# Tuning a minibinder against a DUF2255 family protein

The target was a DUF2255 family protein from Bacteroidota.

Target sequence: MNPMKQQQFPADFIEYLRSYTLVGVKGGTARETFLNIWMVEVAGRVFARSWAKSNKSWFTAFLEEGAGQLQYGQRVLNVRGVQTHDAELNLLIDDAYKAKYTQEHNLPYVAGITQPEYHYYTMEFIFDGLPA

Starting minibinder sequence: MRRSSRRARRLLREAARRLARFSDREARDLLRFLQQNRRYFRGDGSYARIVSSFRRTFEEGGVAEALMVLIEEIAASPDAEVLLRPLLAYLRRR

In silico complex, binder last:
Amino acid sequence: MNPMKQQQFPADFIEYLRSYTLVGVKGGTARETFLNIWMVEVAGRVFARSWAKSNKSWFTAFLEEGAGQLQYGQRVLNVRGVQTHDAELNLLIDDAYKAKYTQEHNLPYVAGITQPEYHYYTMEFIFDGLPA
Amino acid sequence: MRRSSRRARRLLREAARRLARFSDREARDLLRFLQQNRRYFRGDGSYARIVSSFRRTFEEGGVAEALMVLIEEIAASPDAEVLLRPLLAYLRRR
Repeated sequence: MNPMKQQQFPADFIEYLRSYTLVGVKGGTARETFLNIWMVEVAGRVFARSWAKSNKSWFTAFLEEGAGQLQYGQRVLNVRGVQTHDAELNLLIDDAYKAKYTQEHNLPYVAGITQPEYHYYTMEFIFDGLPA
Repeated sequence: MRRSSRRARRLLREAARRLARFSDREARDLLRFLQQNRRYFRGDGSYARIVSSFRRTFEEGGVAEALMVLIEEIAASPDAEVLLRPLLAYLRRR
């Protein structure tokens, strides 16, 4: 099988994820401001979980509109969002949260977001180009 | 030895523990408290951004994420201890 050329996240974004705890997210393009959330990387793939589980969240905006943006520093990326249903991948995502958010003040929240109930509320972000 | 860094870490741990048990109503009361008492949180520039971020996360992410983001942004602030003192005074009364 010939490898297909795929859009990958810029290397500086992946490096940012490894160095910074928060990334801005915005579902759709009509919203004006970014919301800072936790975000993790697994082998070049990018994920976040919705803590709200509710409608009117960034997660439901991505489910409804399919697209949105990420912000890191002064840079913005266009992304699509796809809900993750892969159970094995969700265990790797749990490990990524536990490995990234190790500070004592983060531990109660890491314990929460890695509970199995949050596997259902996991979004994969897929790079969709730079803004115009 | 950086004594203020150690104190900030201890205060941050206590604040995070107390906040992790907050209900929606308790978190809304906290937001109101923070908005009404801005002048008591010297270090000021980061405070306004932190409170705005907490409010916005409430609106789009929910209570638990809002509280996590609040703690994360305080932890990243050069003014962490200054912000934590009045915050903990509030939390300890609850």

All structures and effects on binding described here came from computation, not from experiments.

## Round 1: position 72

Mutating E to D at position 72, in binder helix 5, left the modelled interface about the same. The glutamate had hydrogen-bonded to target T21, W38 and N106. The shorter aspartate kept those bonds and added one to target H105, but gave up packing against T21 and L22. Either acid seemed to suit this polar spot, and the parent sequence stayed unchanged.

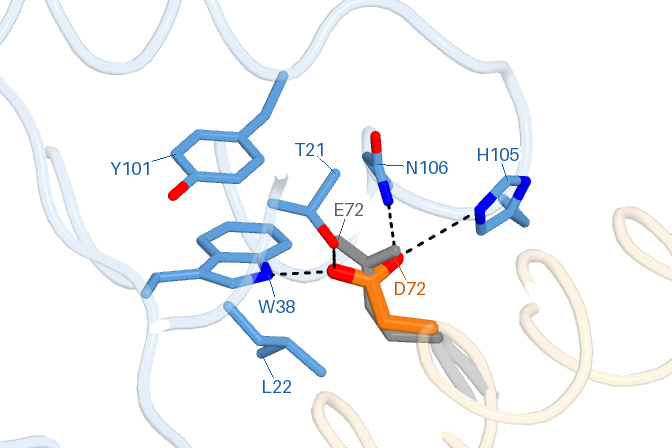
E to D at position 72, with the old side chain in gray, the new one in orange, and target residues including T21, W38, H105 and N106 in blue. These views use one predicted model apiece and draw its polar contacts as dashes; some don't hold up in repeat predictions, and the text doesn't count them.

## Round 2: positions 19 and 72

With L to W at position 19 (helix 1) and E to R at position 72, the modelled interface deteriorated sharply. The binder could no longer be placed reliably. Arginine may have been a poor substitute for a hydrogen-bond acceptor, or tryptophan too bulky where leucine had grazed target Y109. Both were discarded.

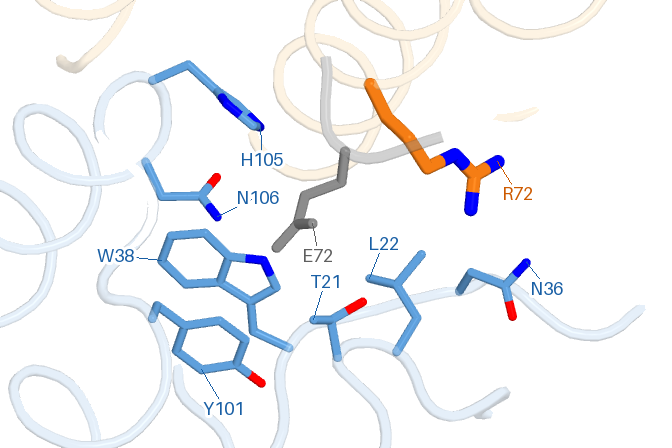
E to R at position 72, shown with target T21, W38, H105 and N106.

## Round 3: positions 72 and 73

This round paired E to D at position 72 with E to R at position 73, and the modelled interface deteriorated. Binder D72 still bonded to target T21 and W38 but not N106, while R73 lost the glutamate's hydrogen bond to target N36. Since aspartate alone had been tolerated, the charge reversal was the likelier problem in this rejected pair.

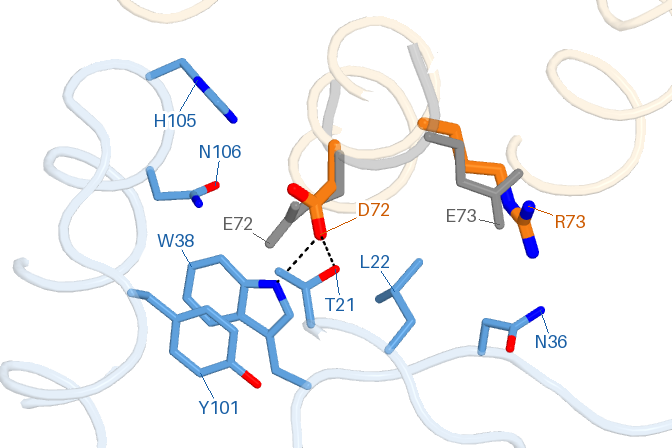
E to D at position 72 and E to R at position 73, with target T21, N36, W38 and N106.

## Round 4: positions 69 and 71

After V to P at position 69 and I to V at position 71, the modelled interface deteriorated, so neither was kept. The proline packed against target N36 and the valine against H105 and Y109, but binder G61 lost its backbone hydrogen bond to target A52. Proline lacks the amide hydrogen that a helix relies on, and may have strained helix 5.

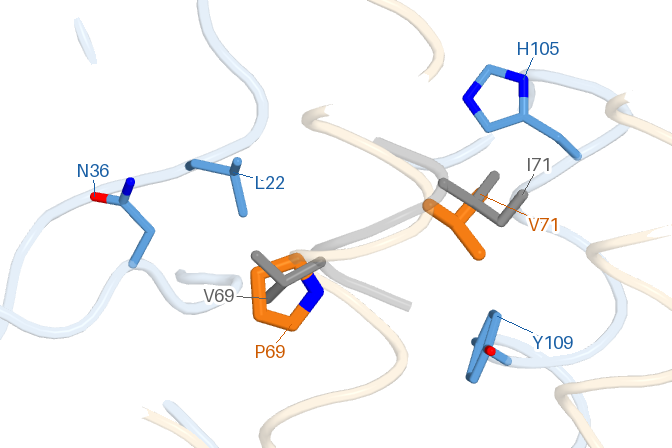
V to P at position 69 and I to V at position 71, with target L22, N36, H105 and Y109.

## Round 5: position 68

M to W at position 68, in helix 5, made the modelled interface deteriorate severely. The flexible methionine had nestled among the aromatic rings of target W38, W51 and Y109. A large, rigid tryptophan probably could not fit the same space. No dependable binding arrangement emerged, and methionine stayed.

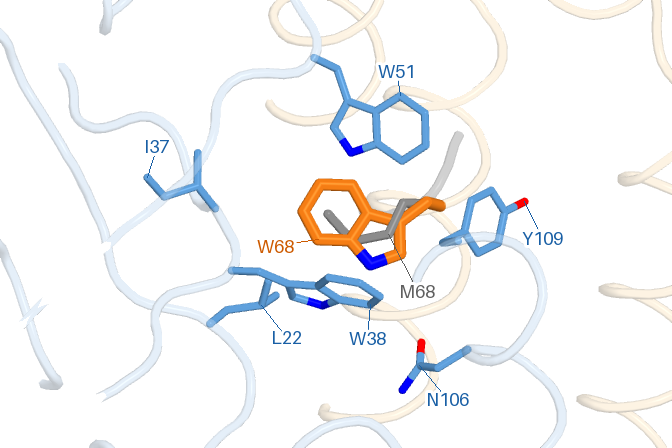
M to W at position 68, shown with target W38, W51 and Y109.

## Round 6: position 68

The next mutation was M to G at position 68, and the modelled interface deteriorated heavily. The binder's placement was again uncertain. Glycine offered nothing to pack against the target's aromatic cluster, and it also tends to loosen helices, so either effect could have contributed. The parent sequence was retained.

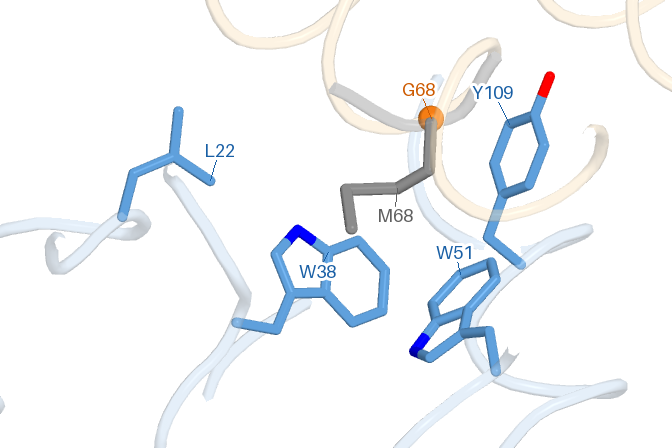
M to G at position 68, shown with target L22, W38, W51 and Y109.

## Round 7: positions 68 and 72

When M to G at position 68 was combined with E to N at position 72, the modelled interface deteriorated. Binder G68 only brushed target Y109, while N72 hydrogen-bonded to target T21 and N106 and packed against L22 and W38. The pair was dropped, but the setback was milder than with glycine alone, suggesting that asparagine suited its site.

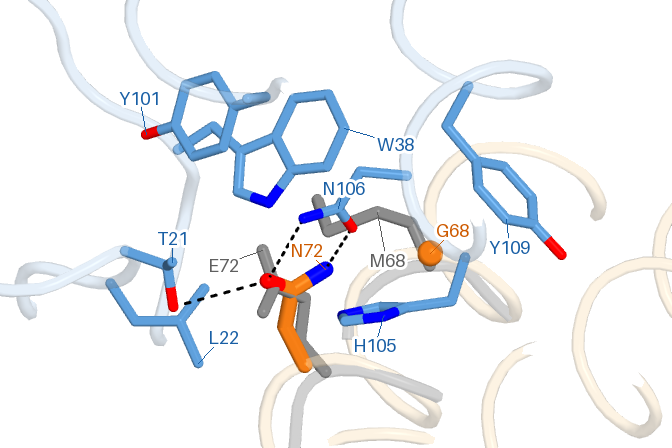
M to G at position 68 and E to N at position 72, with target T21, W38, N106 and Y109.

## Round 8: positions 56 and 60

In helix 4, R to I at position 56 and E to K at position 60 left the modelled interface essentially unchanged. Binder residue 56 remained peripheral. K60 lay against target L35, but the backbone hydrogen bonds to target W58 and A52 disappeared. New packing may have offset the lost bonds, and neither mutation was adopted.

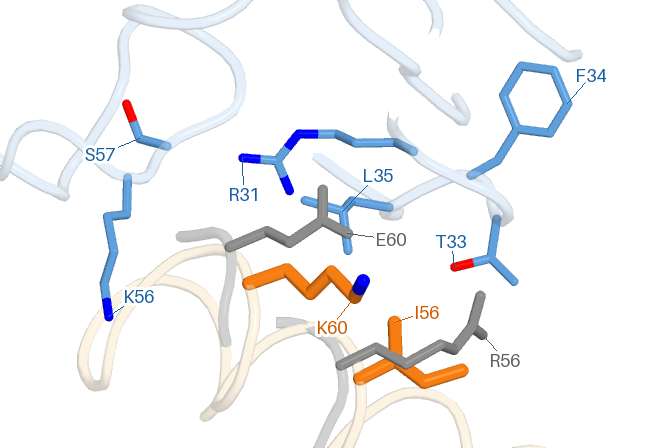
R to I at position 56 and E to K at position 60, with target R31, T33, F34 and L35.

## Round 9: position 13

With R to A at position 13, in helix 1, the modelled interface improved. The arginine had formed a salt bridge with E104 on a target helix. Alanine still packed against that glutamate, and binder R17, one turn along, took over the bridge. The smaller residue may have let the helices settle together more comfortably. A13 entered the parent sequence.

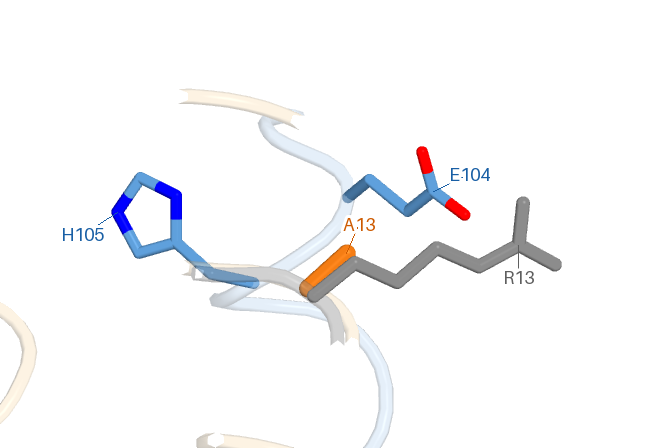
R to A at position 13, beside target E104 and H105.

## Round 10: positions 16 and 67

A to I at position 16 (helix 1) came with L to A at position 67 (helix 5), and the modelled interface deteriorated badly. Binder A16 had sat against target H105, and L67 against target Y109. The variant gave no trustworthy complex and was discarded. Crowding at the first site and lost hydrophobic packing at the second were both plausible causes.

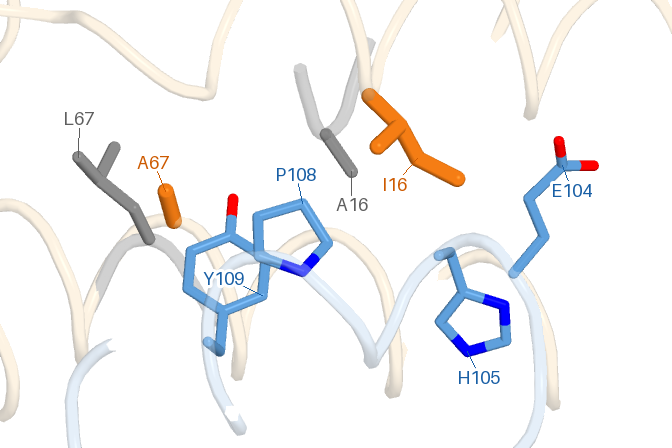
A to I at position 16 and L to A at position 67, with target E104, H105, P108 and Y109.

## Round 11: positions 19 and 76

Following L to S at position 19 and A to E at position 76, the modelled interface improved. Serine hydrogen-bonded to target Y109, which leucine had only skimmed, and neighbouring binder A20 gained packing and a backbone hydrogen bond to the same tyrosine. In helix 5, glutamate reached target T21, where alanine had made no lasting contact. Each mutation supplied a hydrogen-bond partner, so either could have helped. Both were carried forward.

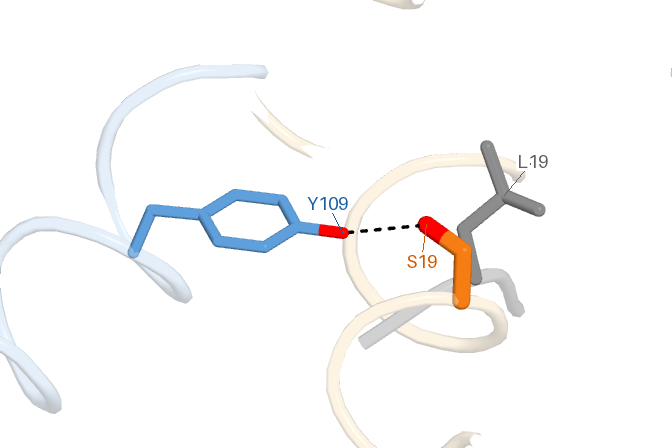
L to S at position 19, beside target Y109.

## Round 12: positions 13 and 68

Together, A to T at position 13 and M to L at position 68 caused the modelled interface to deteriorate. Threonine still touched target E104, and leucine packed against W38, W51 and Y109. However, binder R17 came away from target P108, and binder A20 from Y109. Either branched side chain might have nudged helix 1, and neither was kept.

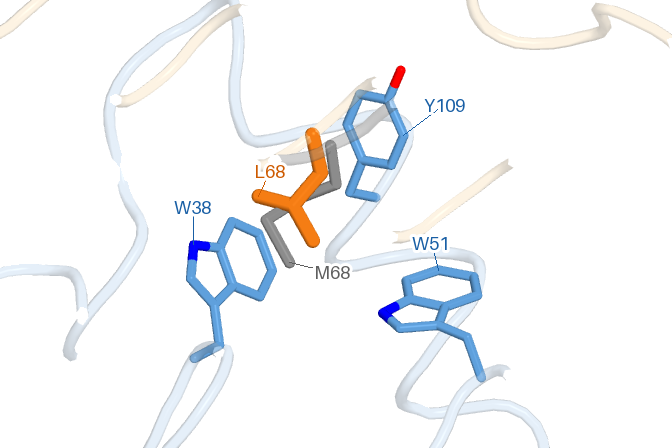
M to L at position 68, with target W38, W51 and Y109.

## Round 13: positions 65 and 76

E to L at position 65 and E to Q at position 76, both in helix 5, made little difference to the modelled interface. Leucine traded a hydrogen bond to target W58 for packing against L35 and I37, while some contacts faded elsewhere. Glutamine preserved the bond to target T21, suggesting that this bond needed no charge. The parent sequence stood.

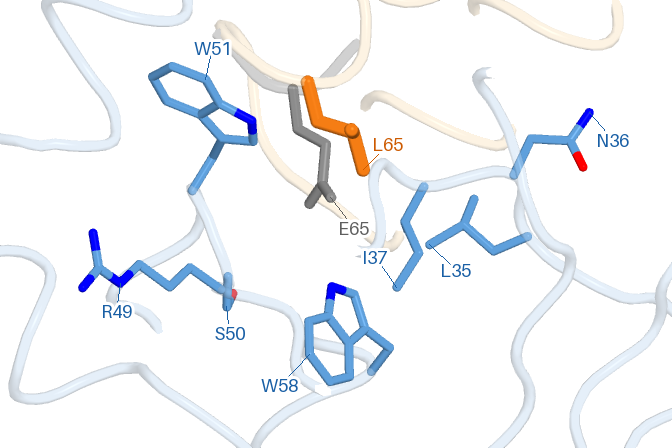
E to L at position 65, with target L35, I37, W51 and W58.

## Round 14: positions 57 and 68

This round combined T to S at position 57 (helix 4) with M to G at position 68, and the modelled interface deteriorated steeply. Serine, like threonine in this parent sequence, hardly reached target L35. Glycine surrendered the packing against target W38 and Y109 and, given round 6, was the likely cause. Both were rejected.

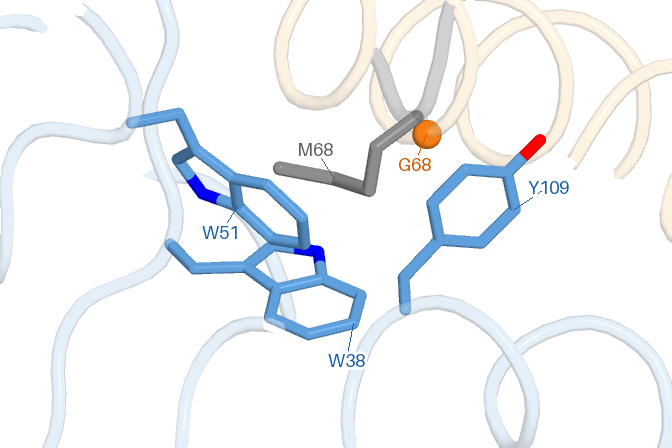
M to G at position 68, with target W38, W51 and Y109.

## Round 15: position 53

After S to N at position 53, in helix 4, the modelled interface held steady. Serine had no consistent target partner, and the longer asparagine only grazed target N36, apparently too lightly to matter. Serine remained in the parent sequence.

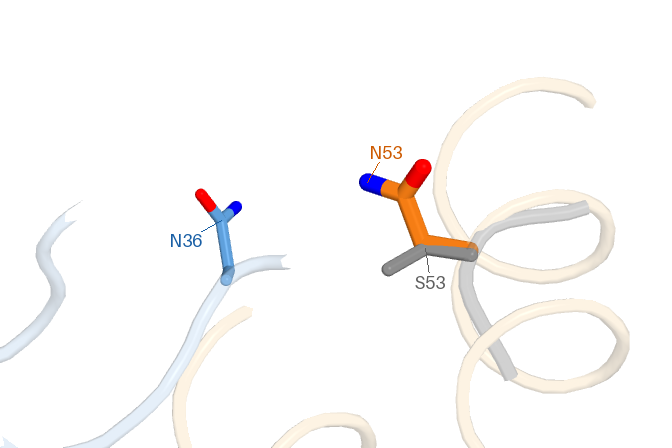
S to N at position 53, near target N36.

## Round 16: positions 19 and 68

With S to I at position 19 and M to Q at position 68, the modelled interface deteriorated greatly. Isoleucine could not replace serine's hydrogen bond to target Y109, and binder A20 also lost its hold there. Glutamine kept the packing and bonded to target W51, though burying a polar amide among aromatic rings may have been costly. The effects could not be separated, and both mutations were dropped.

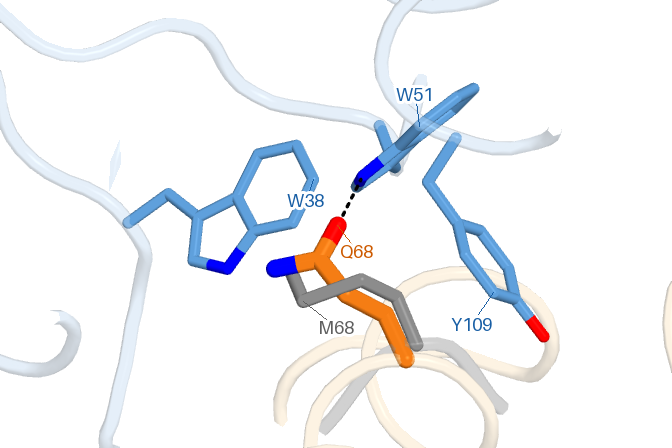
M to Q at position 68, with target W38, W51 and Y109.

## Round 17: positions 72 and 73

E to N at position 72 was paired with E to M at position 73, and the modelled interface improved. The direct contacts did not explain this: asparagine kept only the bond to target N106, and methionine lost the bond to target N36.

Elsewhere, binder S53 picked up target N36, binder M68 reached target L22, and binder E76 bonded to the backbone of target T21, although binder S19 and A20 lost their bonds to Y109. Removing adjacent negative charges may have lowered the cost of shedding water. Both mutations joined the parent sequence.

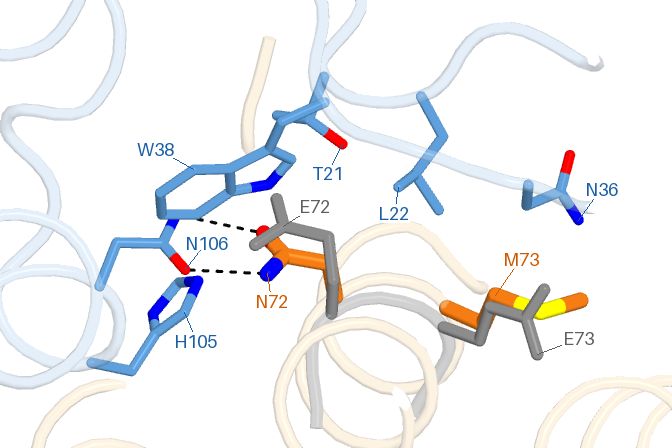
E to N at position 72 and E to M at position 73, with target T21, L22, N36 and N106.

## Round 18: positions 52 and 64

S to R at position 52 (helix 4) and A to F at position 64 (helix 5) left the modelled interface much as it was. Neither residue at binder position 52 engaged the target consistently. Phenylalanine kept alanine's contact with target W51 and extended to Y109 and G112. The ring apparently had room, but the pair brought no clear benefit and was not adopted.

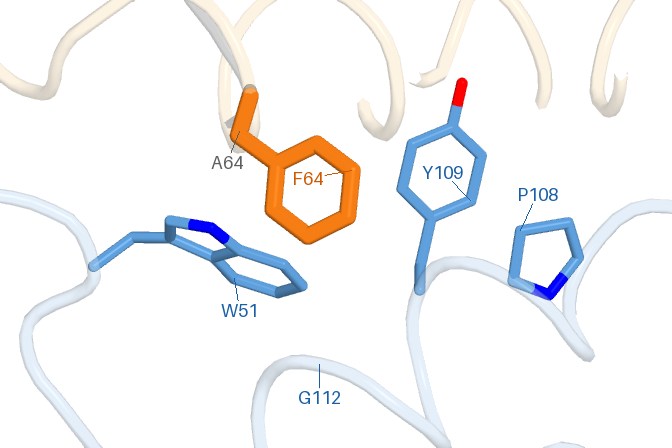
A to F at position 64, with target W51, P108, Y109 and G112.

## Round 19: positions 17 and 64

When R to S at position 17 (helix 1) accompanied A to F at position 64, the modelled interface showed no real change. Serine gave up a faint contact with target P108, and phenylalanine packed against target W51 and Y109. Binder A20 lost its own packing on Y109, perhaps cancelling any gain. The parent sequence was kept.

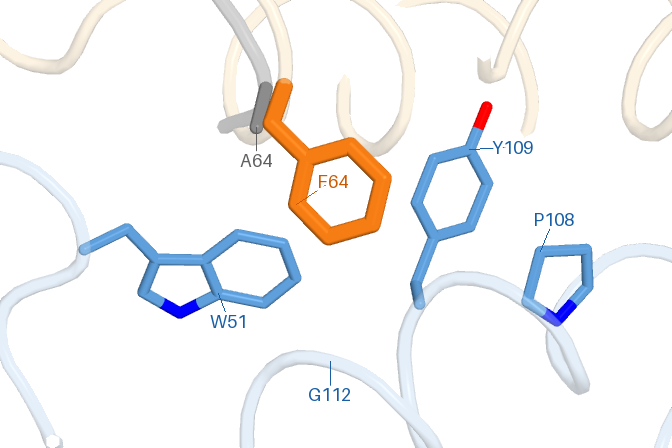
A to F at position 64, shown beside target W51, P108, Y109 and G112.

## What this target wanted from a binder

The best design overall was: MRRSSRRARRLLAEAARRSARFSDREARDLLRFLQQNRRYFRGDGSYARIVSSFRRTFEEGGVAEALMVLINMIAESPDAEVLLRPLLAYLRRR

It carried R to A at position 13, L to S at position 19, E to N at position 72, E to M at position 73 and A to E at position 76. Its modelled interface had improved greatly over the start and was predicted with confidence.

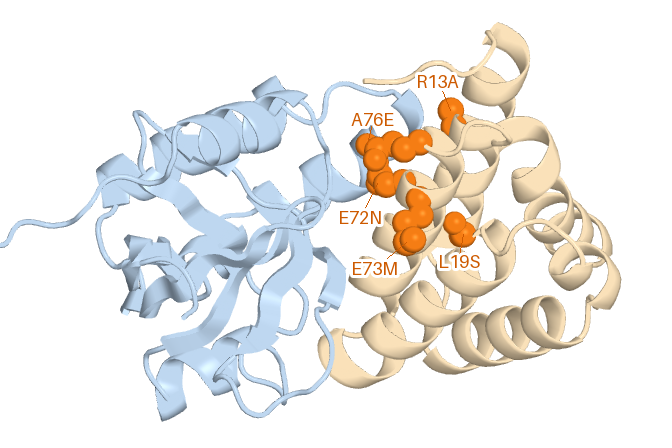
The whole final complex, with the target in pale blue, the binder in pale orange and the side chains that differ from the start as orange spheres.

Above all, the predictions favored methionine at binder position 68, a flexible hydrophobic residue set among target L22, W38, W51 and Y109. Helix 5 supported it with A64 and E65 against target W51, L67 against Y109, V69 against N36, and I71 and A75 against H105. Along helix 1, they favored small side chains: binder A13, A16 and A20 lay against target E104, H105 and Y109 respectively, with binder L12 also on H105. Serine at position 19 fit that pattern, though its hydrogen bond did not last.

Around this core, the predictions favored hydrogen-bond partners: binder N72 for target N106, S53 for N36, and glutamate or glutamine at position 76 for T21. Neutral residues at positions 72 and 73 were preferred as a pair to the original glutamates. Helix 4 added T57 against target L35 and a salt bridge from E60 to target R31, while binder positions 56, 60, 64 and 65 tolerated the changes tried.

The clearest things to avoid in the models were glycine and tryptophan at position 68. Less certain, because they came only in pairs, were the warnings against leucine or glutamine there, proline within helix 5, arginine at 72 or 73, trimming L67, and adding bulk at 13, 16 or 19.